# Tuning an antibody against the transcriptional regulator Xre

The target is the HTH-type transcriptional regulator Xre: MDTFGKRMAALRKERKMTQEELAKLLSTSISVIGRYERDEMTPSIDVAKNISNHLNTTVGYLLGETDKADLFKDPVMLQRLAELDKMDSTEKSHILHVLDGFIKSVKLKNIAAL

The starting antibody Fv, numbered sequentially along each chain: VH: EVQLVQSGAEVKKPGASVKVSCKASGYTFTELQMYWVRQAPGQGLEWIGEIDTEDGEANFNEKFKSRATLTVDTSTSTAYLELSSLRSEDTAVYYCARDGEDDYWGQGTLVTVSS VL: DIQMTQSPSSLSASVGDRVTITCKASQNVDLFLAWFQQKPGKAPKGLIRSAKKLESGVPSRFSGSGSGTDFTLTISSLQPEDFATYYCQQDWAAVWTFGQGTKVEIK

Structure prediction before any mutation:
């Protein structure tokens, strides 16, 4: 798993953003951005939220709690989640039950292939 | 061993410019930001600005922004401070320092501005 | 800019004394506070970063405390080599600022 600093640096570079540009957005110095990206210090929760917002990611991704930042960048998946959120509880329950069934089936297939 | 070695003392007239060099050794130059501080005789420390040694982007104390330029030469691992339109109150020792786990400072460069 | 105010501006103390220097920031700087020692004719030397973290090679008689706006440097038992001027510095904001300094003189 990459560190907070490595994930932060990778996302910043992916956005074609310099450390100076991110420093301005966070109202801090270039050196402070460098310290975060070298893992020499850990930002506070509020600073981590601010970083995640400017890099279009989540605090959970930056902290290494998930590798699924790319899921939230998929516009088709986001549209699906929005449609699910609109459904009443009965409809949502049926769809989630079917989804869980397919997920279990895939997991069983992967075990059998071992 | 980390070292920051600065260029020698300078004597300048008001209105001139000065360029102070800071050669780094003992570490990967582009991994750590550099910053500059000055100290007038008998006075405290004053932060001038900082530079990203990888891409050359700089940030300044507003007091110096119109007259100061920070640059780097990554091929020689050297940082530069140029201060233009010198005044007598710019007489000071100028220091470079790197920003890392332990701070390291150059030996200082005395710049004297007198008519 | 964040103003850093040190107290006292100077002090005289004897070898073995406990010395306390305070630093007050005009705004919350969290733990982004460093302490430097400077001897005449020399570059500043870092003592403490992040308010409380001793720099490598700094004697354990030095300690830092505080957060937010109020910070303290303590020398538990002053030694002859501790005769120097001490500066606090915030590195929270985009523009870094130093306190005016505290000169420690040996009686």
């Amino acid at each position: 798993m990459d560190t907070f600093g490595k994930r932060m640096a990778a996302l910043r570079k992916e956005r074609k953003m310099t450390q100076e540009e991110l420093a301005k957005l966070l109202s801090t110095s270039i050196s402070v951005i460098g310290r975060y990206e070298r893992d020499e210090m850990t930002p506070s929760i509020d600073v981590a939220k601010n970083i995640s917002n400017h890099l279009n990611t989540t605090v959970g991704y930056l902290l290494g709690e998930t590798d699924k930042a790319d899921l939230f960048k998929d516009p088709v998946m986001l549209q699906r989640l929005a449609e699910l959120d609109k459904m009443d509880s009965t409809e949502k329950s049926h769809i989630l039950h079917v989804l869980d069934g397919f997920i279990k089936s895939v997991k069983l297939k992967n075990i059998a292939a071992l | 061993e980390v070292q920051l070695v600065q260029s020698g003392a300078e004597v300048k007239k008001p209105g001139a410019s000065v360029k102070v060099s800071c050669k780094a050794s003992g570490y990967t130059f582009t991994e750590l930001q550099m910053y500059w501080v000055r100290q007038a005789p008998g006075q405290g420390l004053e932060w001038i600005g900082e530079i990203d040694t990888e891409d050359g982007e700089a940030n300044f104390n507003e007091k110096f922004k119109s007259r100061a330029t920070l640059t780097v030469d990554t091929s020689t691992s050297t940082a530069y401070l140029e201060l233009s339109s010198l005044r007598s109150e710019d007489t000071a020792v100028y220091y470079c320092a790197r920003d890392g786990e332990d701070d390291y400072w150059g030996q200082g460069t005395l710049v004297t501005v007198s008519s | 800019d964040i103003q850093m105010t040190q107290s006292p501006s100077s002090l005289s103390a004897s070898v073995g004394d406990r010395v306390t220097i305070t630093c007050k920031a005009s705004q919350n700087v969290d733990l982004f506070l460093a302490w430097f020692q400077q001897k005449p004719g020399k570059a500043p030397k870092g003592l403490i970063r992040s308010a409380k973290k001793l720099e490598s090679g700094v004697p354990s008689r030095f300690s830092g405390s505080g957060s937010g706006t109020d910070f303290t440097l303590t020398i538990s038992s002053l030694q002859p080599e501790d005769f120097a001027t001490y500066y606090c510095q915030q590195d929270w904001a985009a523009v870094w600022t130093f306190g005016q300094g505290t000169k420690v003189e040996i009686k």

All structures and outcomes here are a structural model's predictions, plausible but never measured.

## 1. Heavy-chain E57Y and N59R

Do heavy-chain E57Y and N59R reduce predicted affinity? Yes, sharply. In CDR-H2, E57 lies against the target's like-charged E20, and N59 against its I30. Removing a charge clash sounds helpful, but the mutant has no reliable docking position, perhaps because the larger side chains crowd this edge. The starting antibody remains the working design.

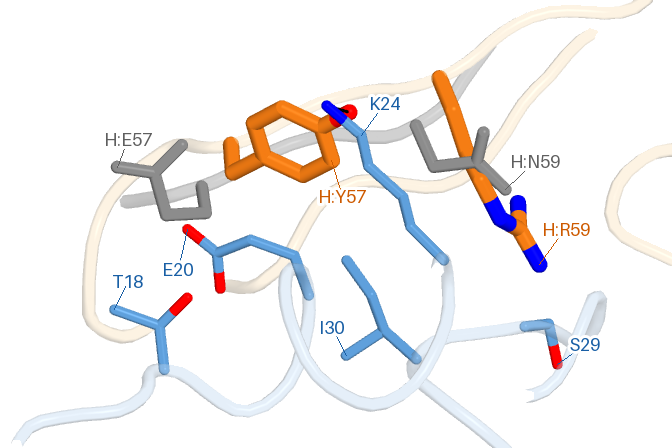
Heavy-chain E57Y and N59R near target E20 and I30, with old side chains gray, new ones orange and target residues blue. In every panel, a dashed line is a polar contact in that particular model; the discussion ignores those that don't recur across predictions.

## 2. Heavy-chain D52E, light-chain A93I

What is the binding outcome of heavy-chain D52E with light-chain A93I? Predicted binding is impaired. D52 rests on target I30, and the longer glutamate also reaches the backbone of Q19 and E20 with hydrogen bonds. Light-chain I93, like the alanine, only grazes the target. However, heavy-chain E31 loses its backbone hydrogen bond to target R38, and heavy-chain N59 leaves I30. The extra reach may come at the neighbours' expense.

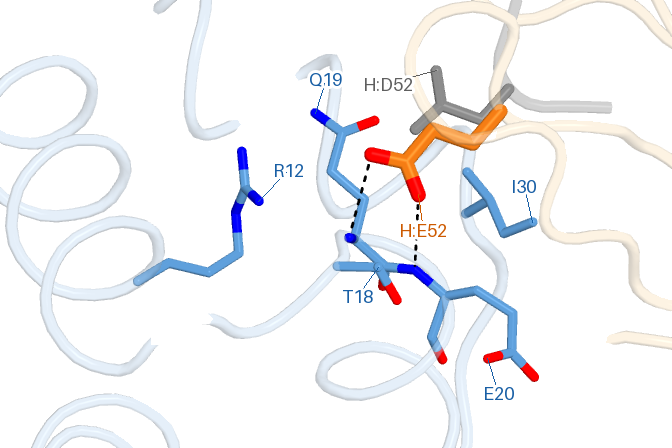
Heavy-chain D52E beside target Q19, E20 and I30.

## 3. Heavy-chain Q33L, light-chain S50G and D91R

Does the mutant with heavy-chain Q33L and light-chain S50G and D91R hold the target more tightly? Seemingly not; its modelled grip loosens. Leucine keeps Q33's packing on target I30 and S31 but cannot make its hydrogen bonds to Q19 and R38. D91R gains a backbone hydrogen bond to target S29, yet turns a salt bridge with R35 into a meeting of positive charges. Either change could hurt, while light-chain position 50 stays peripheral.

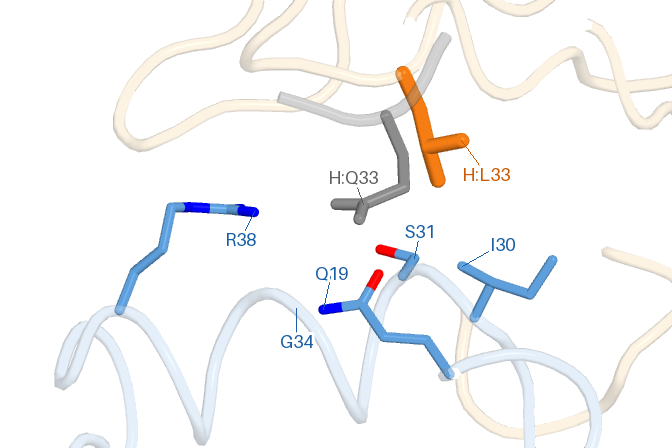
Heavy-chain Q33L among target Q19, I30, S31 and R38.

## 4. Heavy-chain E50H and D99W, light-chain F32I

Do heavy-chain E50H and D99W with light-chain F32I lower predicted affinity? Yes, by a wide margin. E50 hydrogen-bonds to the target's I30 backbone and to S31, while D99, in CDR-H3, forms a salt bridge with R35. Neither replacement keeps a stable contact. Light-chain I32 retains target M41 but loses V32, and the antibody shifts. Losing two well-placed carboxylates is the likely cost.

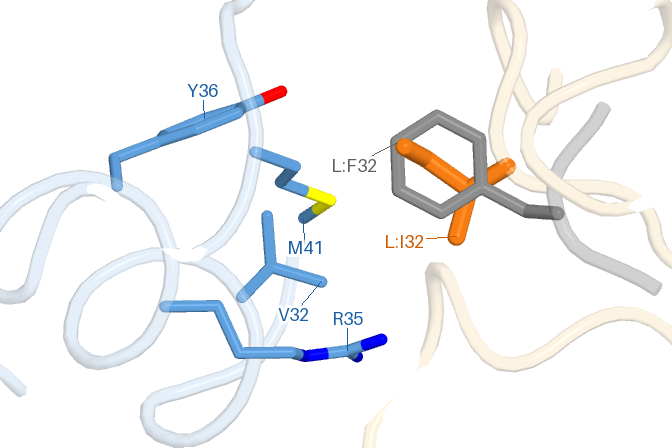
Light-chain F32I near target V32 and M41.

## 5. Heavy-chain G100Y, light-chain F32L and R49D

How does binding respond to heavy-chain G100Y with light-chain F32L and R49D? It is predicted to stay about the same. Tyrosine packs against target E40, which glycine only brushed, and leucine keeps M41 but loses V32. Light-chain framework position 49 has no lasting contact either way. The antibody shifts, giving up contacts with target Q19 and R38 as light-chain D30 finds S44 and V47. The exchange appears even, and the working design stays.

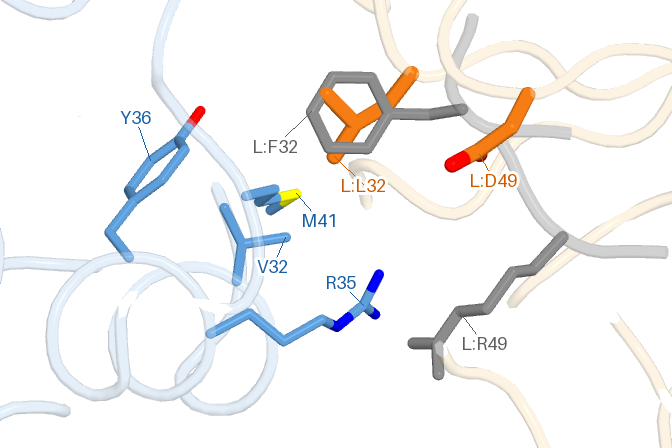
Light-chain F32L and R49D, with target V32, R35, Y36 and M41.

## 6. Heavy-chain E50K and D99Y, light-chain W92F

Do heavy-chain E50K and D99Y with light-chain W92F tighten the hold? Seemingly not; the predicted grip is far looser, with no dependable binding pose. Lysine cannot accept the hydrogen bonds E50 takes from the target, and tyrosine has no charge to pair with R35. W92 bonds to target T28 through backbone, which phenylalanine could in principle preserve, so suspicion falls mainly on the lost acids.

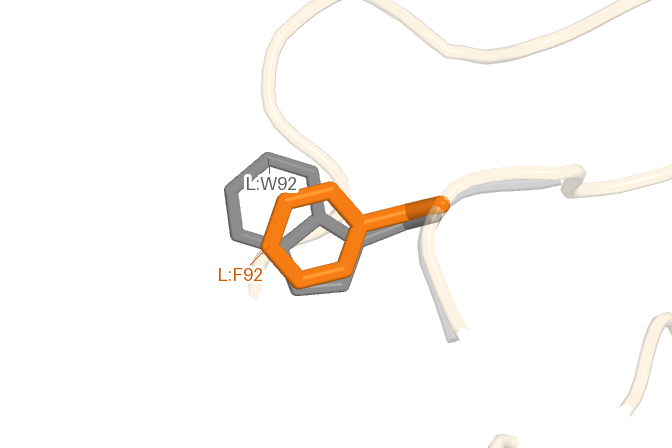
Light-chain W92F laid onto the earlier design's pose, with no target residue near enough to draw.

## 7. Heavy-chain L32Y and D55A, light-chain A94V

Do heavy-chain L32Y and D55A with light-chain A94V reduce predicted affinity? No, they raise it. Tyrosine keeps leucine's contact with target R38, and an aromatic ring suits arginine's flat, charged tip. Alanine settles against target T18, which aspartate only skimmed, and valine keeps the contact with T28. Heavy-chain E57 and E101 also gain hydrogen bonds to target T18 and E40, respectively. The credit cannot be divided, and all three substitutions enter the working design.

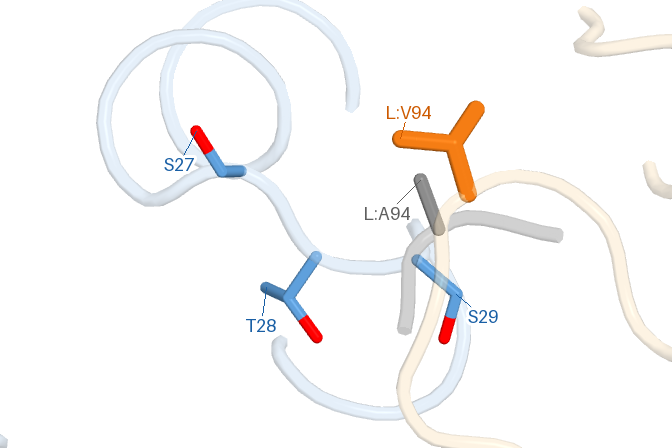
Light-chain A94V beside target S27, T28 and S29.

## 8. Heavy-chain E54Y and G100Y, light-chain D91L

What happens to binding with heavy-chain E54Y and G100Y plus light-chain D91L? The model predicts that it weakens. Two salt bridges go, from E54 to target K13 and from D91 to target R35. Heavy-chain Y100 and light-chain F32 now pack on R35, but neither balances its charge. CDR-H1 also loses contacts with target Q19 and R38, so the new packing probably falls short of the combined losses.

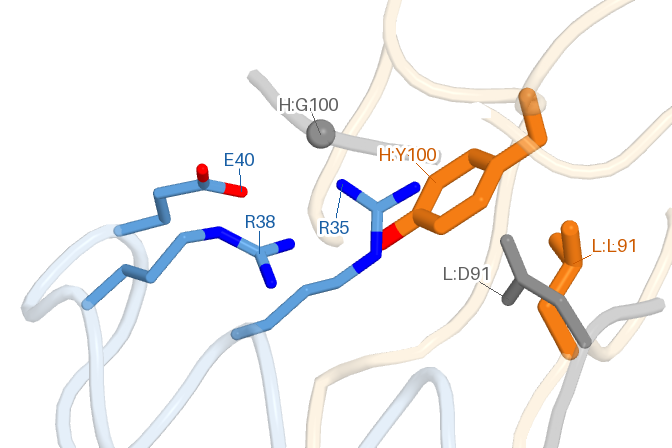
Light-chain D91L and heavy-chain G100Y near target R35, R38 and E40.

## 9. Heavy-chain Q33L and N59K, light-chain W92I

Does the mutant with heavy-chain Q33L and N59K and light-chain W92I cling more tightly? Seemingly not; its computed grip is much weaker, and no convincing pose emerges. Leucine again removes the amide that bonds to target Q19 and R38. Lysine puts a charge beside the target's nonpolar I30, and isoleucine replaces a broad ring near T28. Any of these could contribute.

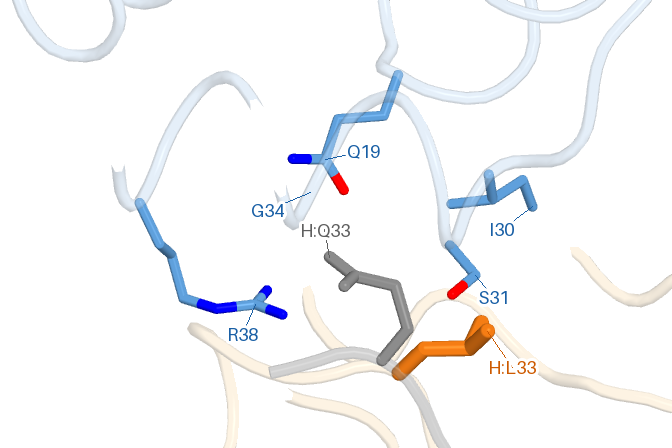
Heavy-chain Q33L with target Q19, I30, S31 and R38.

## 10. Heavy-chain E50Y and G100F, light-chain F32Y

Is predicted affinity reduced by heavy-chain E50Y and G100F with light-chain F32Y? Yes, greatly, and the model cannot place the antibody with confidence. Tyrosine replaces the carboxylate bonded to target I30 and S31, phenylalanine adds bulk near R38 and E40, and light-chain Y32 brings a hydroxyl toward nonpolar V32 and M41. Since mutant 5 tolerated a ring at heavy-chain position 100, E50Y looks the stronger suspect.

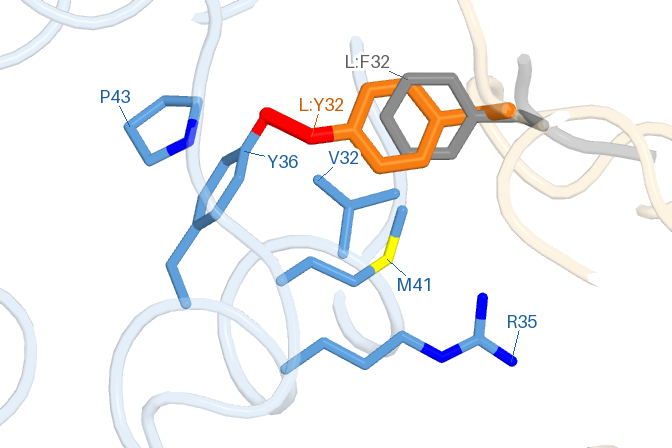
Light-chain F32Y near target V32, Y36 and M41.

## 11. Heavy-chain E50D and D99L, light-chain K53R

How does binding fare with heavy-chain E50D and D99L and light-chain K53R? It is predicted to be severely impaired, with no trustworthy pose. Aspartate keeps E50's charge but may be too short for its hydrogen bonds. Leucine removes D99's salt bridges, which in the working design reach both target R35 and R38. K53R is a mild change at a position that only grazes target E40.

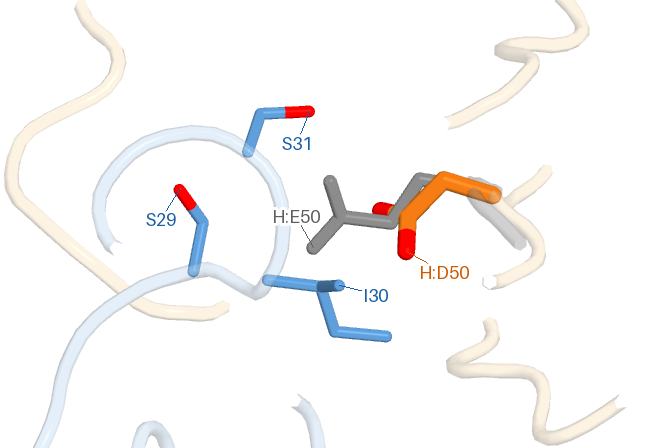
Heavy-chain E50D laid onto the earlier design's pose, beside target S29, I30 and S31.

## 12. Heavy-chain Y32F, light-chain D91G and V94P

Do heavy-chain Y32F and light-chain D91G and V94P give a firmer hold? Seemingly not; the predicted grip stays similar. Phenylalanine still lies against target R38, and proline adds S27 to valine's contact with T28. Glycine gives up the salt bridge to target R35, while light-chain F32 and W92 gain packing on target Y36 and V32. That bridge therefore appears dispensable in this combination. The working design is unchanged.

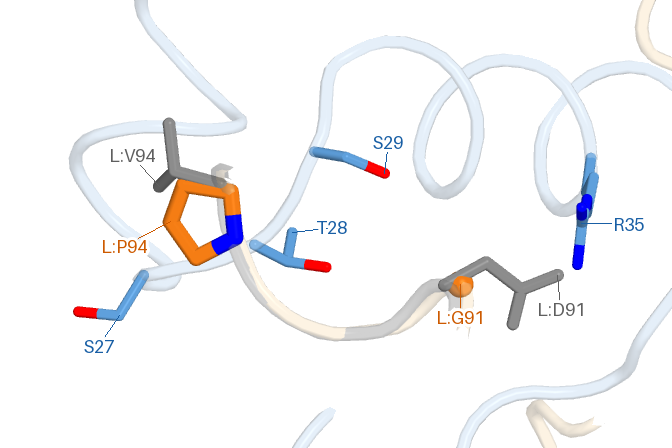
Light-chain V94P and D91G with target S27, T28, S29 and R35.

## 13. Heavy-chain D99I and E101D, light-chain F32M

Do heavy-chain D99I and E101D with light-chain F32M cut predicted affinity? Yes, steeply, leaving no credible pose. Isoleucine cannot pair with target R35 and R38 as D99 does. E101D keeps a negative charge near target E40, and methionine replaces the ring against V32 and M41 with a flexible chain. The missing D99 carboxylate is the thread shared with mutants 4, 6 and 11.

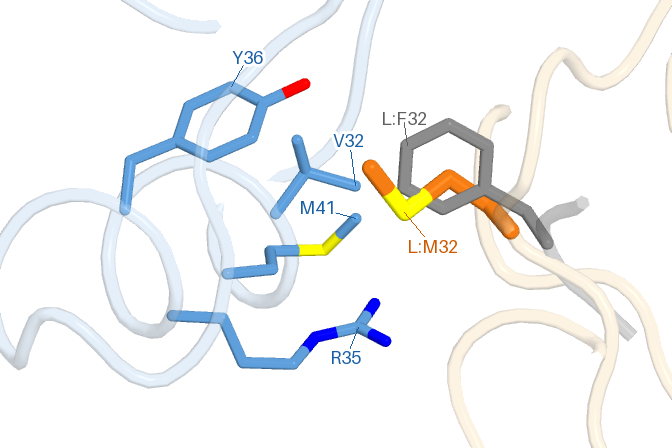
Light-chain F32M near target V32, R35 and M41.

## 14. Heavy-chain Q33E and E57T

What is the binding outcome of heavy-chain Q33E and E57T? Modelled binding is impaired. E33 gains a salt bridge to target R38 but loses the hydrogen bond to Q19. Threonine relieves E57's charge clash with target E20 and E21, yet gives up its hydrogen bond and packing with T18. These specific contacts may be worth more than a better match of charges.

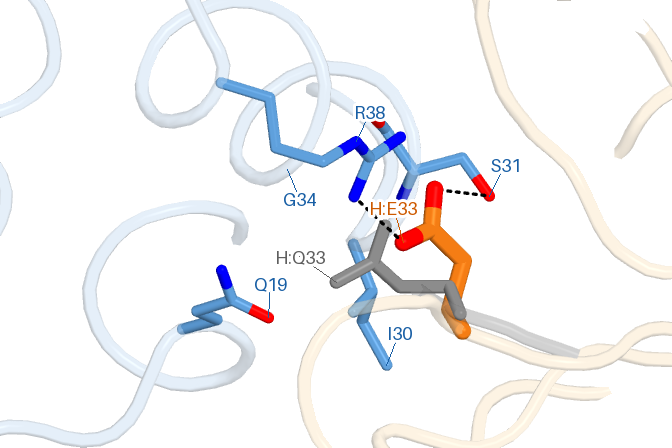
Heavy-chain Q33E between target Q19 and R38.

## 15. Light-chain D30L, F32P and W96H

Does the light-chain D30L, F32P and W96H mutant hold on more tightly? Seemingly yes, according to the model. Leucine brushes target V47, where aspartate had no stable contact, and proline keeps the packing on V32 and M41. Histidine loses tryptophan's hydrogen bond to target S29. Nearby, light-chain L31 gains target M41, W92 gains V32, and D91 makes a backbone hydrogen bond to S29. Smaller rings may let these loops settle closer. All three substitutions join the working design.

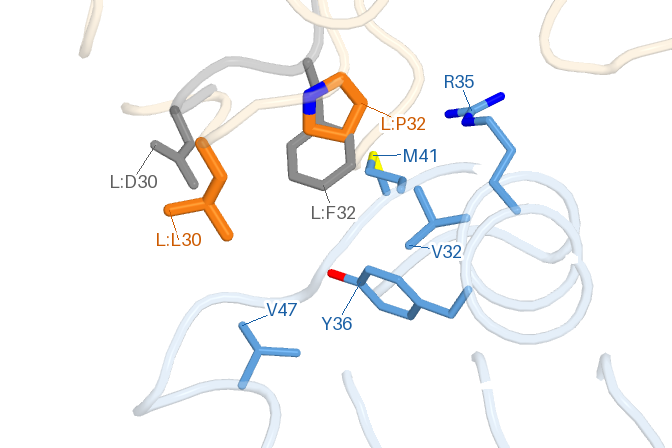
Light-chain F32P and D30L with target V32, M41 and V47.

## 16. Heavy-chain Y32D, light-chain L31V and D91W

Do heavy-chain Y32D and light-chain L31V and D91W reduce predicted affinity? Yes, they do. Heavy-chain D32 forms a salt bridge with target R38 but sits near like-charged E40, and heavy-chain D99 loses its own bridge to R38. Valine falls short of target M41. Tryptophan packs broadly on target S31, V32, R35 and M41, though without aspartate's salt bridge. Extra packing apparently cannot offset these losses together.

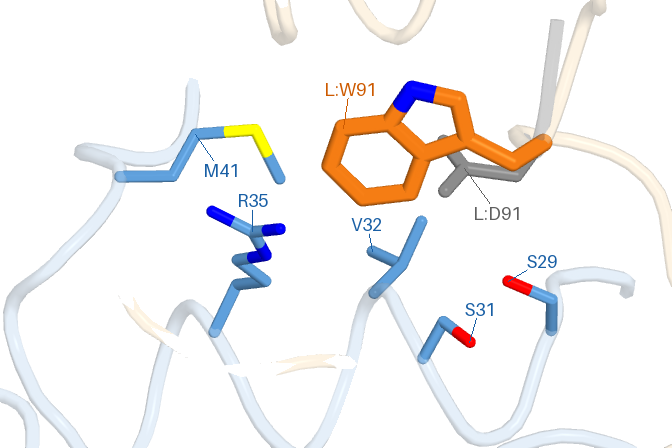
Light-chain D91W among target S29, S31, V32, R35 and M41.

## 17. Heavy-chain T53P, light-chain E55Q

How does binding respond to heavy-chain T53P with light-chain E55Q? It is predicted to improve. Neither position has a lasting target contact before or after, and the only gain is heavy-chain D99 packing against target R35. The contacts do little to explain this, though proline might steady CDR-H2. Both substitutions pass into the working design.

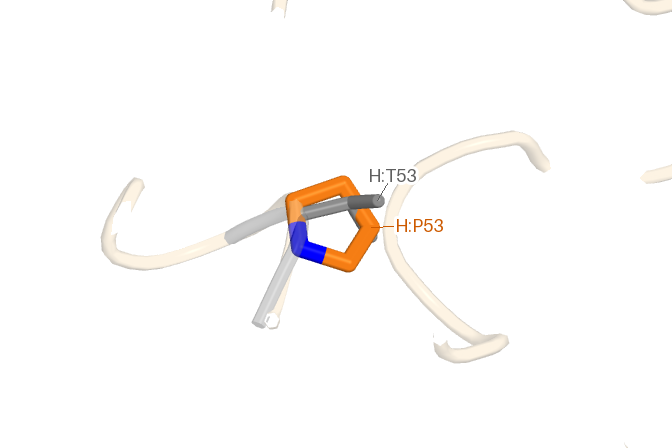
Heavy-chain T53P, with no target residue close enough to draw.

## 18. Heavy-chain E50S and E54G

Do heavy-chain E50S and E54G strengthen the hold? Seemingly not; the predicted grip loosens. Serine still touches target I30 but makes none of E50's hydrogen bonds, and glycine removes the salt bridge to K13. Heavy-chain D99 also loses its bridge to target R38. The lost polar links probably explain the decline.

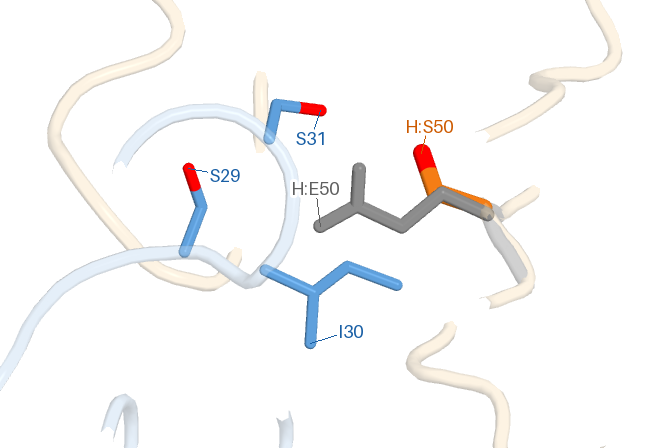
Heavy-chain E50S beside target S29, I30 and S31.

## What Xre wants from a binder

The best design is mutant 17, predicted to bind far better than the start, with a confidently modelled interface. It carries heavy-chain L32Y, T53P and D55A and light-chain D30L, F32P, E55Q, A94V and W96H.

Its sequence is: VH: EVQLVQSGAEVKKPGASVKVSCKASGYTFTEYQMYWVRQAPGQGLEWIGEIDPEAGEANFNEKFKSRATLTVDTSTSTAYLELSSLRSEDTAVYYCARDGEDDYWGQGTLVTVSS VL: DIQMTQSPSSLSASVGDRVTITCKASQNVLLPLAWFQQKPGKAPKGLIRSAKKLQSGVPSRFSGSGSGTDFTLTISSLQPEDFATYYCQQDWAVVHTFGQGTKVEIK

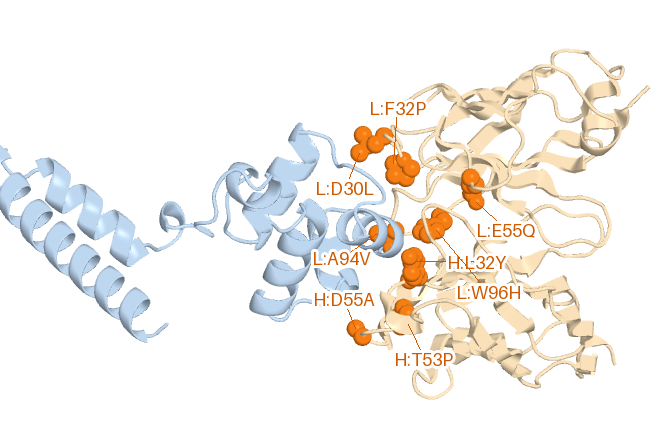
The final complex, with the target pale blue, the binder pale orange and side chains that differ from the start as orange spheres.

The predictions favor a polar heavy-chain core: aspartate at 99 for target R35 and R38, glutamate at 50 for I30 and S31, and glutamine at 33 for Q19 and R38. Every mutant altering one of these fares worse, although none changes it alone. Around that core, they favor heavy-chain glutamates at 54 and 57 for target K13 and T18, an aromatic ring at 32 against R38, and a small side chain at 55.

On the light chain, they favor nonpolar packing, with proline at 32 against target V32 and M41, and tryptophan at 92 against T28, V32 and V47. Aspartate suits position 91 near target R35, and glycine is tolerated in one combination.

They argue against large side chains at light-chain 91, positive charges at heavy-chain 59, and trading the core's hydrogen bonds and salt bridges for hydrophobic bulk.